Interviewer: What surface does the binder cover?

Designer: A mostly helical face of a bacterial DUF2384 domain-containing protein, where nonpolar side chains lie among polar and charged ones. The binder is an antibody Fv. All structures and outcomes here are computed predictions and may not match real binding.

Interviewer: Numbering runs sequentially along each chain.

The target is: MQSLKNEIITPEMKEIKLMIAQTVAQRNSLKKQMQNWYDEHPREHFPSMRDLMLVDATLSKLDSFYKRLWDYNNL

The starting design, our first baseline, is: VH: QVQLVQSGAEVKKPGASVKVSCKASGYRFIFSTINWVRQAPGQGLEWMGDINLLLDLIQYDKKFQGRVTMTRDTSISTAYMELSRLRSDDTAVYYCARSIPNYPPSGGMDVWGQGTTVTVSS VL: DIQMTQSPSFLSASVGDRVTITCRASQGIYDRLAWYQQKPEKAPKRLIYAASTLQSGVPSRFSGSGSGTEFTLTISSLQPEDFATYYCQQSNFNGVTFGQGTKLEIK

The predicted pose of the binder on its target:
């Protein structure tokens, strides 16, 4: 394959990918908690909605840094 | 080699302030949360607060709210903790410790500084 | 506020023994628990995170288990260098709480 003609992935980029994976796992856990909350409390605001917003902000920052490093090394 | 190196021991009088530095090396500083943890002689670990460098967010344990200030200088990869209005029961070893900058702050603290002894005596 | 209670506070055991230290949270914390070893006059060292994930470089005789409110650190065959104080630690959006510690003496 031509897969060898490929992305430069630095050690720092690998660390960011690991942080992204861990943060996605946290988001999935919070989404499951939110679903369980609304199953039991269908008219009540999910009390951890702010936490979910912060996890999404974390992912946005990590994605931005990864993209900047990818662009620097590959464009 | 990821490393946190802290400033040296301090002796202070009651009512004074102390500022401890924590210099990071071997990784990109903004991809971390810096925690501050103290340990009084013969006692357990006590979390004081953290600074999430990725989101630039700070939280303090309420026991220290109003007396502690956590700051950073990203140009020299250094975090700071300042504790004011010192009293004798603030005598402790103060550690900085790195964690992943996730929310919630999870995974624990994988790299610790060597500790800074602060002695508060009259 | 989440309180973390370790038991026992003090443990004496022989080389080769299997030892178990328990940590109990006052509320559910899922798997957001870490274990630390601290030797005299040294900084703590993380052994386990996410309740059961072994830190790279930590001997396989250490293991963690549990979820929710009850967690266990196990040393399957105690070694002389395992003399230390052990702490559990939770983290949530409100911050971090340590257990009060378990001092392990080797007979």
């Amino acid at each position: 394959m031509q897969s060898l003609k490929n992305e430069i992935i630095t050690p720092e980029m690998k660390e960011i990918k690991l942080m992204i994976a861990q943060t996605v796992a946290q988001r999935n856990s919070l989404k499951k908690q939110m679903q369980n909350w609304y199953d039991e409390h269908p008219r009540e605001h999910f009390p951890s909605m702010r936490d979910l917003m912060l996890v999404d902000a974390t992912l946005s920052k990590l994605d931005s840094f990864y993209k900047r490093l990818w662009d620097y090394n590959n464009l | 080699q990821v490393q946190l190196v802290q400033s040296g021991a301090e002796v202070k009088k009651p009512g004074a302030s102390v500022k401890v530095s924590c210099k990071a090396s071997g990784y990109r500083f903004i991809f971390s949360t810096i925690n501050w943890v103290r340990q009084a002689p013969g006692q357990g670990l006590e979390w004081m607060g953290d600074i999430n460098l990725l989101l630039d967010l700070i939280q303090y344990d309420k026991k220290f709210q109003g007396r502690v200030t956590m700051t950073r200088d990203t140009s020299i990869s250094t975090a700071y903790m300042e504790l004011s209005r010192l009293r004798s029961d603030d005598t402790a070893v103060y550690y900085c410790a790195r964690s992943i900058p996730n929310y919630p702050p999870s995974g624990g603290m994988d790299v610790w500084g060597q500790g800074t002894t602060v002695t508060v005596s009259s | 506020d989440i309180q973390m209670t370790q038991s026992p506070s003090f443990l004496s055991a022989s080389v080769g023994d299997r030892v178990t230290i328990t940590c109990r949270a006052s509320q559910g914390i899922y798997d957001r628990l870490a274990w630390y070893q601290q030797k005299p006059e040294k900084a703590p060292k993380r052994l386990i995170y996410a309740a059961s994930t072994l830190q790279s470089g930590v001997p396989s005789r250490f293991s963690g288990s549990g979820s929710g409110t009850e967690f266990t650190l196990t040393i399957s065959s105690l070694q002389p260098e395992d003399f230390a104080t052990y702490y559990c630690q939770q983290s949530n959006f409100n911050g971090v709480t340590f257990g009060q510690g378990t001092k392990l003496e080797i007979k």

The first trial changes VH arginine 28 to lysine and VH leucine 55 to arginine. Is that a stronger binder?

Designer: VH Arg28, in CDR-H1, forms a salt bridge with target Glu12, while VH Leu55, in CDR-H2, rests against target Ala57 and Lys61. The variant is predicted to be much weaker. It has no reliable placement, so contacts cannot explain why.

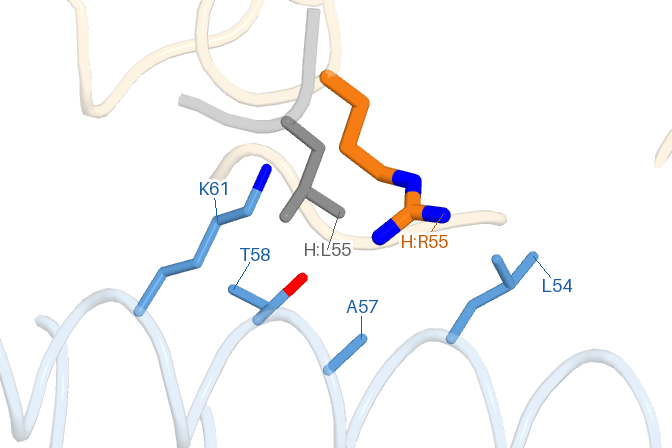
VH leucine 55 to arginine, with the old side chain gray, the new one orange and target residues, including Ala57 and Lys61, blue. Only one of the repeated predictions is pictured each time, with dashes for its possible hydrogen bonds; some don't hold up in repeat predictions, and the text doesn't count them.

Interviewer: Does VH arginine 28 to proline, with VH leucine 55 to aspartate, favor binding?

Designer: The same contacts are at stake, and the pair is expected to disfavor binding. The pose is uncertain, though proline cannot make a salt bridge.

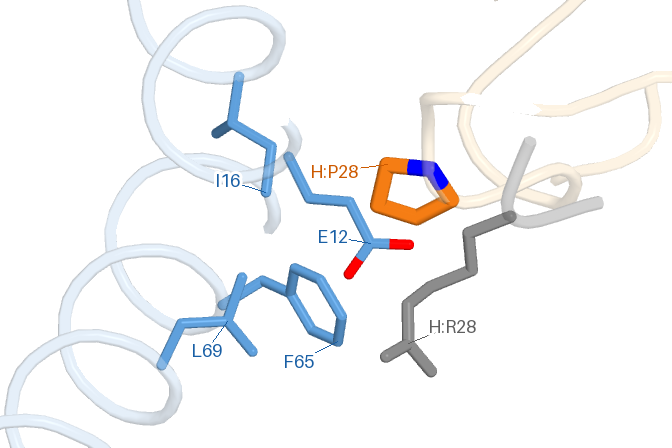
VH arginine 28 to proline, with target Glu12, Ile16 and Phe65.

Interviewer: Is binding tighter or looser with VH leucine 55 to threonine and VL phenylalanine 93 to lysine?

Designer: Besides that leucine, this replaces a CDR-L3 ring lying against target Asp51. Predicted binding is far looser. No dependable pose emerges, but losing two hydrophobic side chains may be costly.

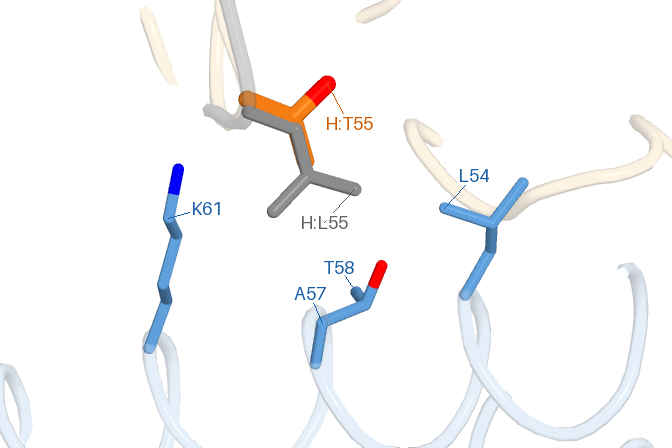
VH leucine 55 to threonine, with target Ala57 and Lys61.

Interviewer: Do VH leucine 54 to glutamine and VH asparagine 102 to arginine strengthen binding?

Designer: VH Leu54 nestles against target Lys61, Leu62 and Phe65. VH Asn102, in CDR-H3, hydrogen-bonds to target Thr23 and touches Gln26. Modelled binding is much weaker. New contacts are unclear, though glutamine may be too polar and arginine too large.

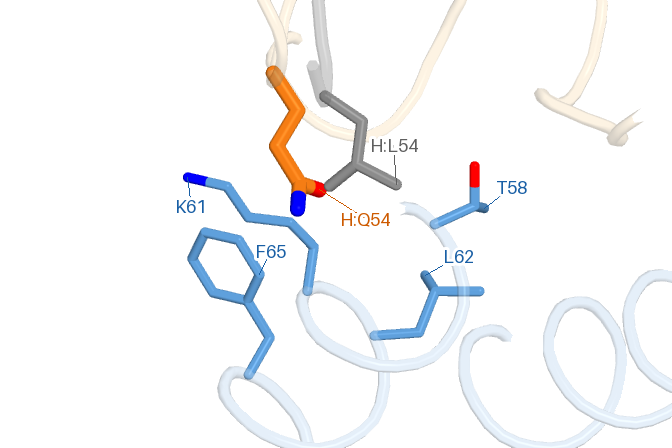
VH leucine 54 to glutamine, laid onto the earlier pose, with target Lys61, Leu62 and Phe65.

Interviewer: How do VH phenylalanine 31 to histidine and VL phenylalanine 93 to methionine affect binding?

Designer: The VH ring touches target Glu12, Ile16, Met19 and Phe65, and the VL ring target Asp51. The mutations are predicted to disfavor binding. Methionine keeps its contact, while histidine meets target Ile16, Leu62 and Phe65 but loses Glu12 and Met19. A polar ring probably suits this greasy patch less.

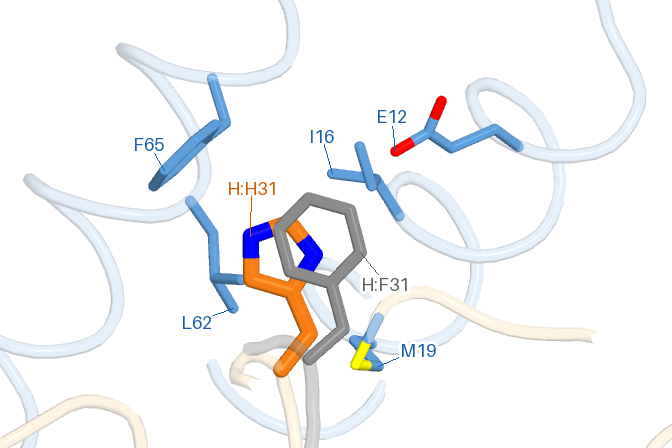
VH phenylalanine 31 to histidine, with target Ile16, Met19, Leu62 and Phe65.

Interviewer: Tighter or looser with VH leucine 55 to phenylalanine and VH isoleucine 100 to valine?

Designer: The leucine contacts target Ala57 and Lys61, and the isoleucine only grazes target Gln22. The prediction is looser, without a trustworthy pose. Every replacement of VH Leu55 so far fares worse, suggesting its shape matters, although each comes with another mutation.

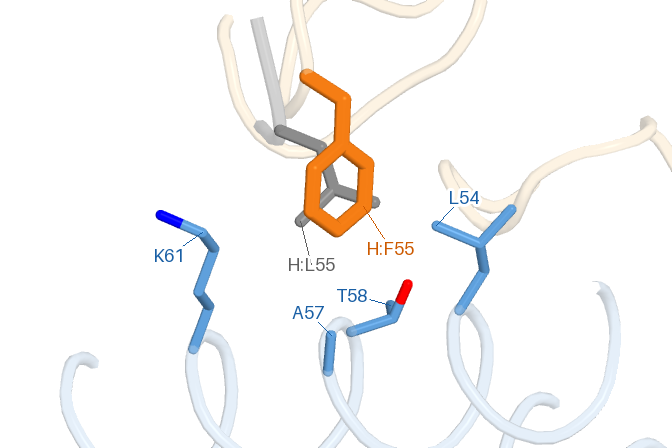
VH leucine 55 to phenylalanine, with target Ala57 and Lys61.

Interviewer: Is the binder stronger with VH leucine 54 to tryptophan and VL phenylalanine 93 to leucine?

Designer: The old residues meet the target's Phe65 patch and Asp51, respectively. It is computed to be much weaker. Placement is uncertain, but tryptophan may be too bulky for a site that accommodates leucine.

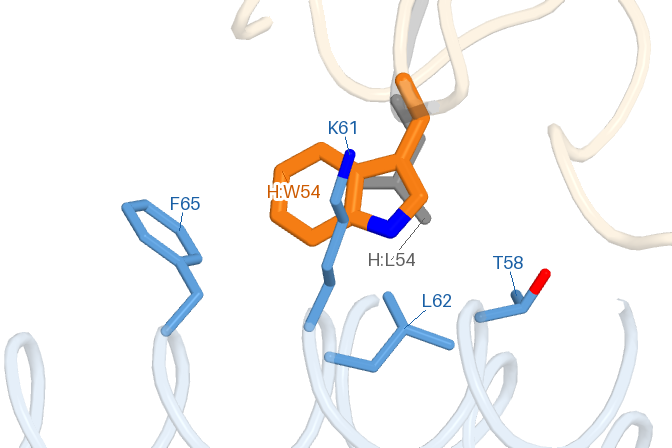
VH leucine 54 to tryptophan, with target Lys61, Leu62 and Phe65.

Interviewer: Do VH tyrosine 103 to asparagine and VH proline 105 to leucine favor or disfavor binding?

Designer: In CDR-H3, the tyrosine leans on target Leu54, while the proline has no steady partner. The pair is predicted to favor binding and becomes the baseline. VH Asn103 hydrogen-bonds to target Gln26, and VH Leu105 reaches target Leu30 and Asp51. VH Asn102 now meets target Met19 and Gln22. The added packing may outweigh losses such as the backbone bond from VH Pro104 to target Gln26.

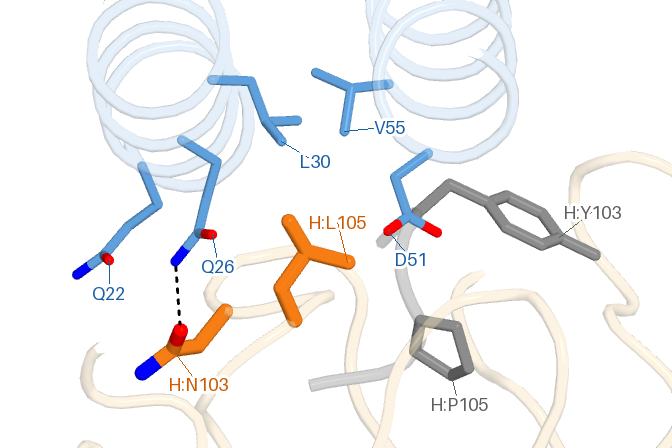
VH tyrosine 103 to asparagine and proline 105 to leucine, with target Gln26, Leu30 and Asp51, and the old binder laid onto the new pose.

Interviewer: Do VL arginine 32 to tyrosine and VL asparagine 92 to phenylalanine tighten or loosen binding?

Designer: VL Arg32, in CDR-L1, hydrogen-bonds to target Gln33 and forms a salt bridge with target Asp51, which VL Asn92 just brushes. Expected binding is looser. Neither new ring finds a steady contact, and the binder shifts, shedding some VH packing. The arginine may help hold it in position.

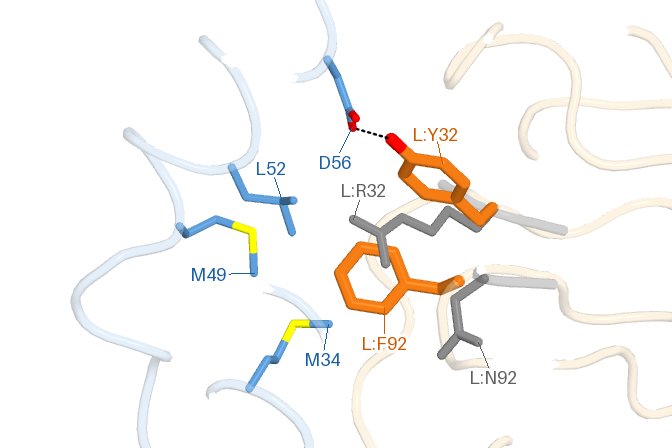
VL arginine 32 to tyrosine and asparagine 92 to phenylalanine, with target Met34, Met49, Leu52 and Asp56, and the old binder laid onto the new pose.

Interviewer: Is binding stronger with VH asparagine 102 to alanine and VL tyrosine 30 to aspartate?

Designer: The asparagine touches target Met19 and Gln22, and the tyrosine target Gln33. Yes, it is predicted to be stronger, and both mutations join the baseline. Those contacts persist, VL Asp30 adds a hydrogen bond to target Gln33, and the VH Leu105 backbone gains one to target Gln26. These bonds may explain the gain, though neither mutation is tested alone.

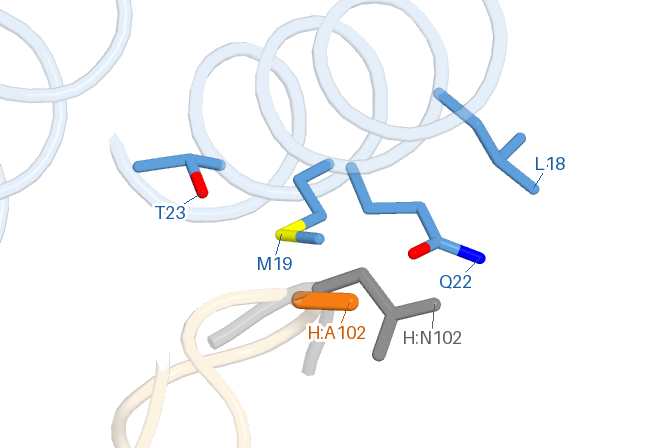
VH asparagine 102 to alanine, with target Met19, Gln22 and Thr23.

Interviewer: What about VL arginine 32 to histidine with VL phenylalanine 93 to aspartate?

Designer: The arginine pairs with target Asp51. The phenylalanine lies against target Arg50 and Asp51, with a backbone hydrogen bond to the latter. The change is modelled to disfavor binding heavily. Histidine only skims target Ser48, and aspartate sits near target Asp51, so repulsion probably replaces attraction.

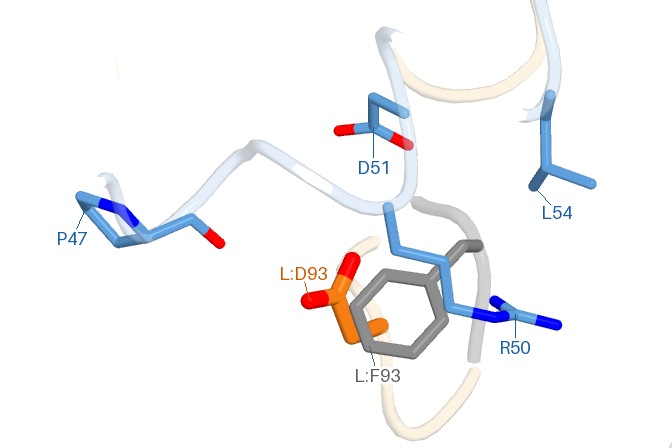
VL phenylalanine 93 to aspartate, with target Arg50 and Asp51.

Interviewer: Tighter or looser with VH proline 101 to valine and VH proline 104 to isoleucine?

Designer: VH Pro101 touches target Met19 and Leu62, with a backbone bond to Thr23. VH Pro104 meets target Thr23, Gln26 and Thr58. Predicted binding is tighter, making this the baseline. Valine now contacts target Thr58 and isoleucine target Leu54, while VL Arg32 gains hydrogen bonds to target Gln33 and Ser48. Removing two prolines may let the loop settle more comfortably.

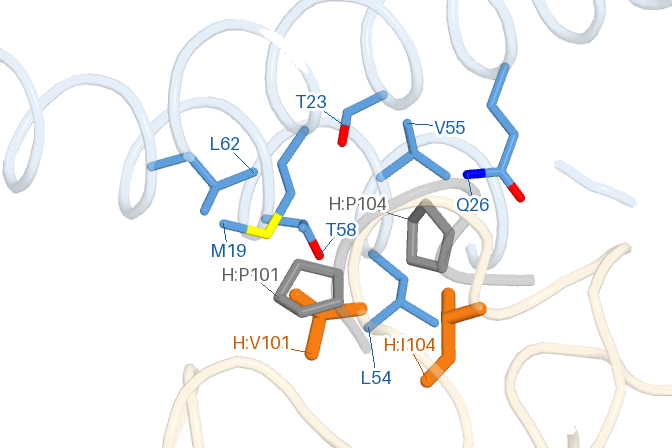
VH proline 101 to valine and proline 104 to isoleucine, with target Thr23, Leu54 and Thr58.

Interviewer: Do VH isoleucine 30 to aspartate and VL aspartate 30 to phenylalanine make a stronger binder?

Designer: VH Ile30 rests on target Phe65, and VL Asp30 bonds to target Gln33. No, the prediction is weaker. The new aspartate hardly reaches target Phe65, and phenylalanine touches target Gln33 without a hydrogen bond. Each site seems to lose the chemistry it prefers.

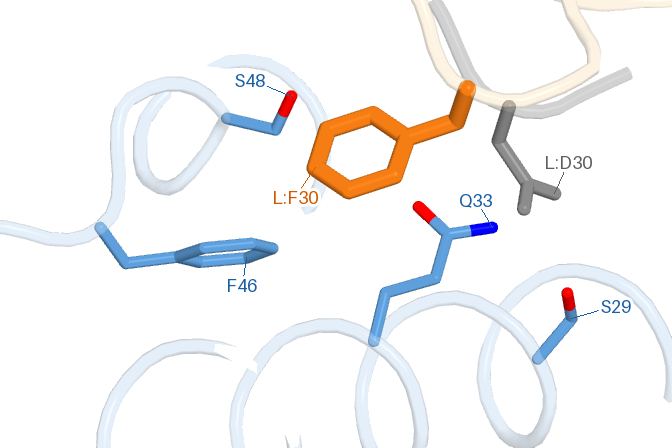
VL aspartate 30 to phenylalanine, with target Ser29 and Gln33.

Interviewer: Does VH alanine 102 to proline, with VL aspartate 30 to serine, favor binding?

Designer: The alanine contacts target Met19 and Gln22, with a backbone bond to Gln26, and the aspartate engages target Gln33. The pair is expected to disfavor binding. Both positions keep their hydrogen bonds, but proline loses target Met19 and serine loses packing against target Gln33. VL Arg32 also loses its bond to that glutamine. The sparser contact is a likely cause.

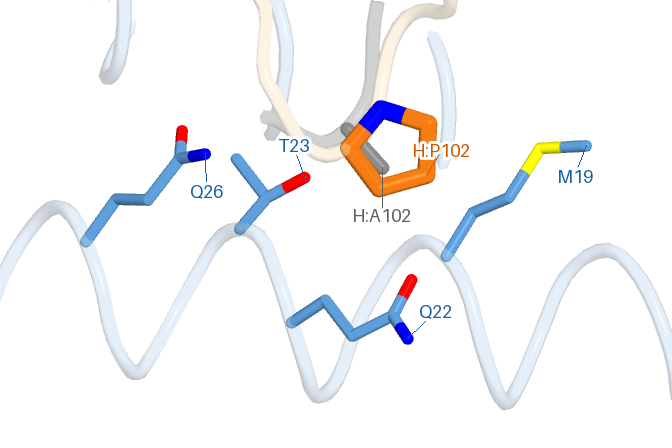
VH alanine 102 to proline, with target Met19, Gln22 and Gln26.

Interviewer: Is binding tighter or looser with VH asparagine 52 to phenylalanine and VH isoleucine 104 to serine?

Designer: The asparagine grazes target Leu54, and the isoleucine sits against it. Computed binding is far looser. The new ring contacts that leucine and serine bonds to target Asp51, but VL Arg32 loses its bonds to target Gln33 and Ser48. The new contacts apparently cannot replace those bonds and the isoleucine's packing.

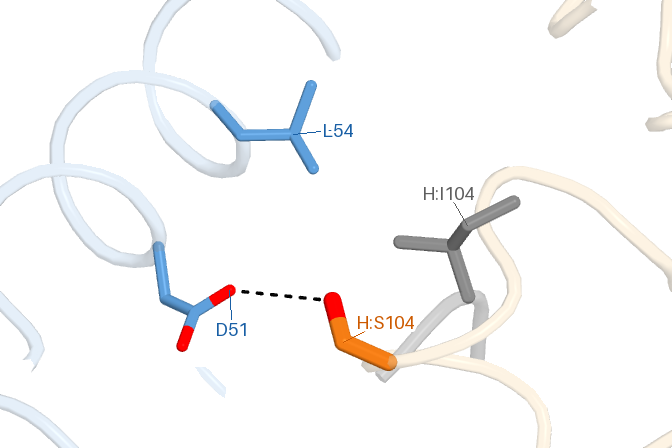
VH isoleucine 104 to serine, with target Asp51 and Leu54.

Interviewer: Do VH leucine 54 to glutamate and VH serine 106 to methionine strengthen binding?

Designer: The leucine now touches target Thr58, Lys61, Leu62 and Phe65, while the serine scarcely meets target Gln26. Predicted binding is much weaker. There is no reliable pose, but burying a charge in the leucine's place would plausibly be costly.

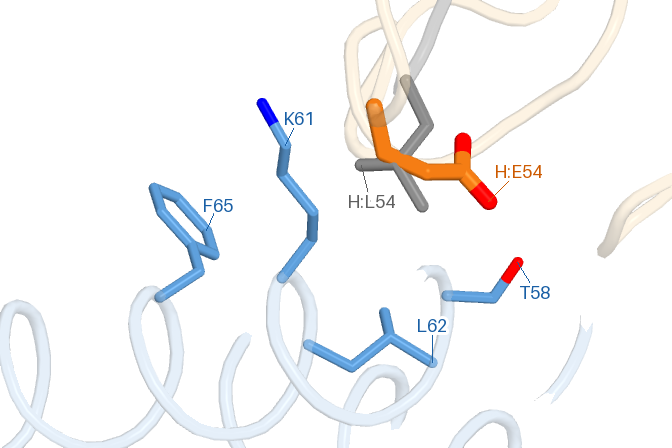
VH leucine 54 to glutamate, with target Thr58, Lys61, Leu62 and Phe65.

Interviewer: How do VH isoleucine 30 to methionine and VL phenylalanine 93 to asparagine fare?

Designer: The isoleucine meets target Phe65, and the phenylalanine target Arg50 and Asp51. The mutations are predicted to disfavor binding. Methionine keeps its contact. Asparagine retains the backbone bond to target Asp51 but no longer packs against it, and VL Asp30 loses target Gln33. The ring may help seat VL.

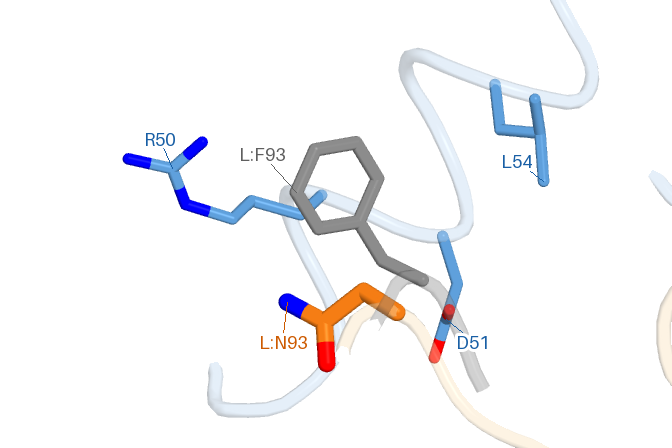
VL phenylalanine 93 to asparagine, with target Arg50 and Asp51.

Interviewer: Which design is best overall?

Designer: The one carrying VH Val101, Ala102, Asn103, Ile104 and Leu105, plus VL Asp30. It is predicted to bind far better than the start, with a confidently modelled interface.

Its sequence is: VH: QVQLVQSGAEVKKPGASVKVSCKASGYRFIFSTINWVRQAPGQGLEWMGDINLLLDLIQYDKKFQGRVTMTRDTSISTAYMELSRLRSDDTAVYYCARSIVANILSGGMDVWGQGTTVTVSS VL: DIQMTQSPSFLSASVGDRVTITCRASQGIDDRLAWYQQKPEKAPKRLIYAASTLQSGVPSRFSGSGSGTEFTLTISSLQPEDFATYYCQQSNFNGVTFGQGTKLEIK

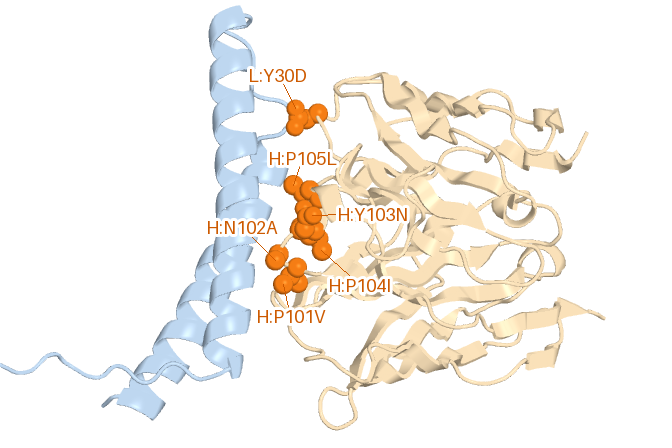
The final complex, with the target pale blue, the binder pale orange and side chains that differ from the start as orange spheres.

Interviewer: What does this target want from a binder?

Designer: The mutations come in pairs, so individual preferences are inferred. The predictions favor hydrophobic VH Ile30, Phe31 and Leu54 around target Phe65, flanked by VH Leu55 on target Ala57 and VH Arg28 paired with target Glu12.

In CDR-H3, they favor branched nonpolar residues at VH 101, 104 and 105 against target Thr58, Leu54 and Val55, a small residue at VH 102 beside target Met19, and backbone hydrogen bonds to target Gln26. They also favor VL Asp30 and Arg32 bonding to target Gln33, and VL Phe93 against target Arg50 and Asp51.

They argue against polar replacements at the hydrophobic contacts, larger rings at VH 54 and 55, and a negative charge beside target Asp51.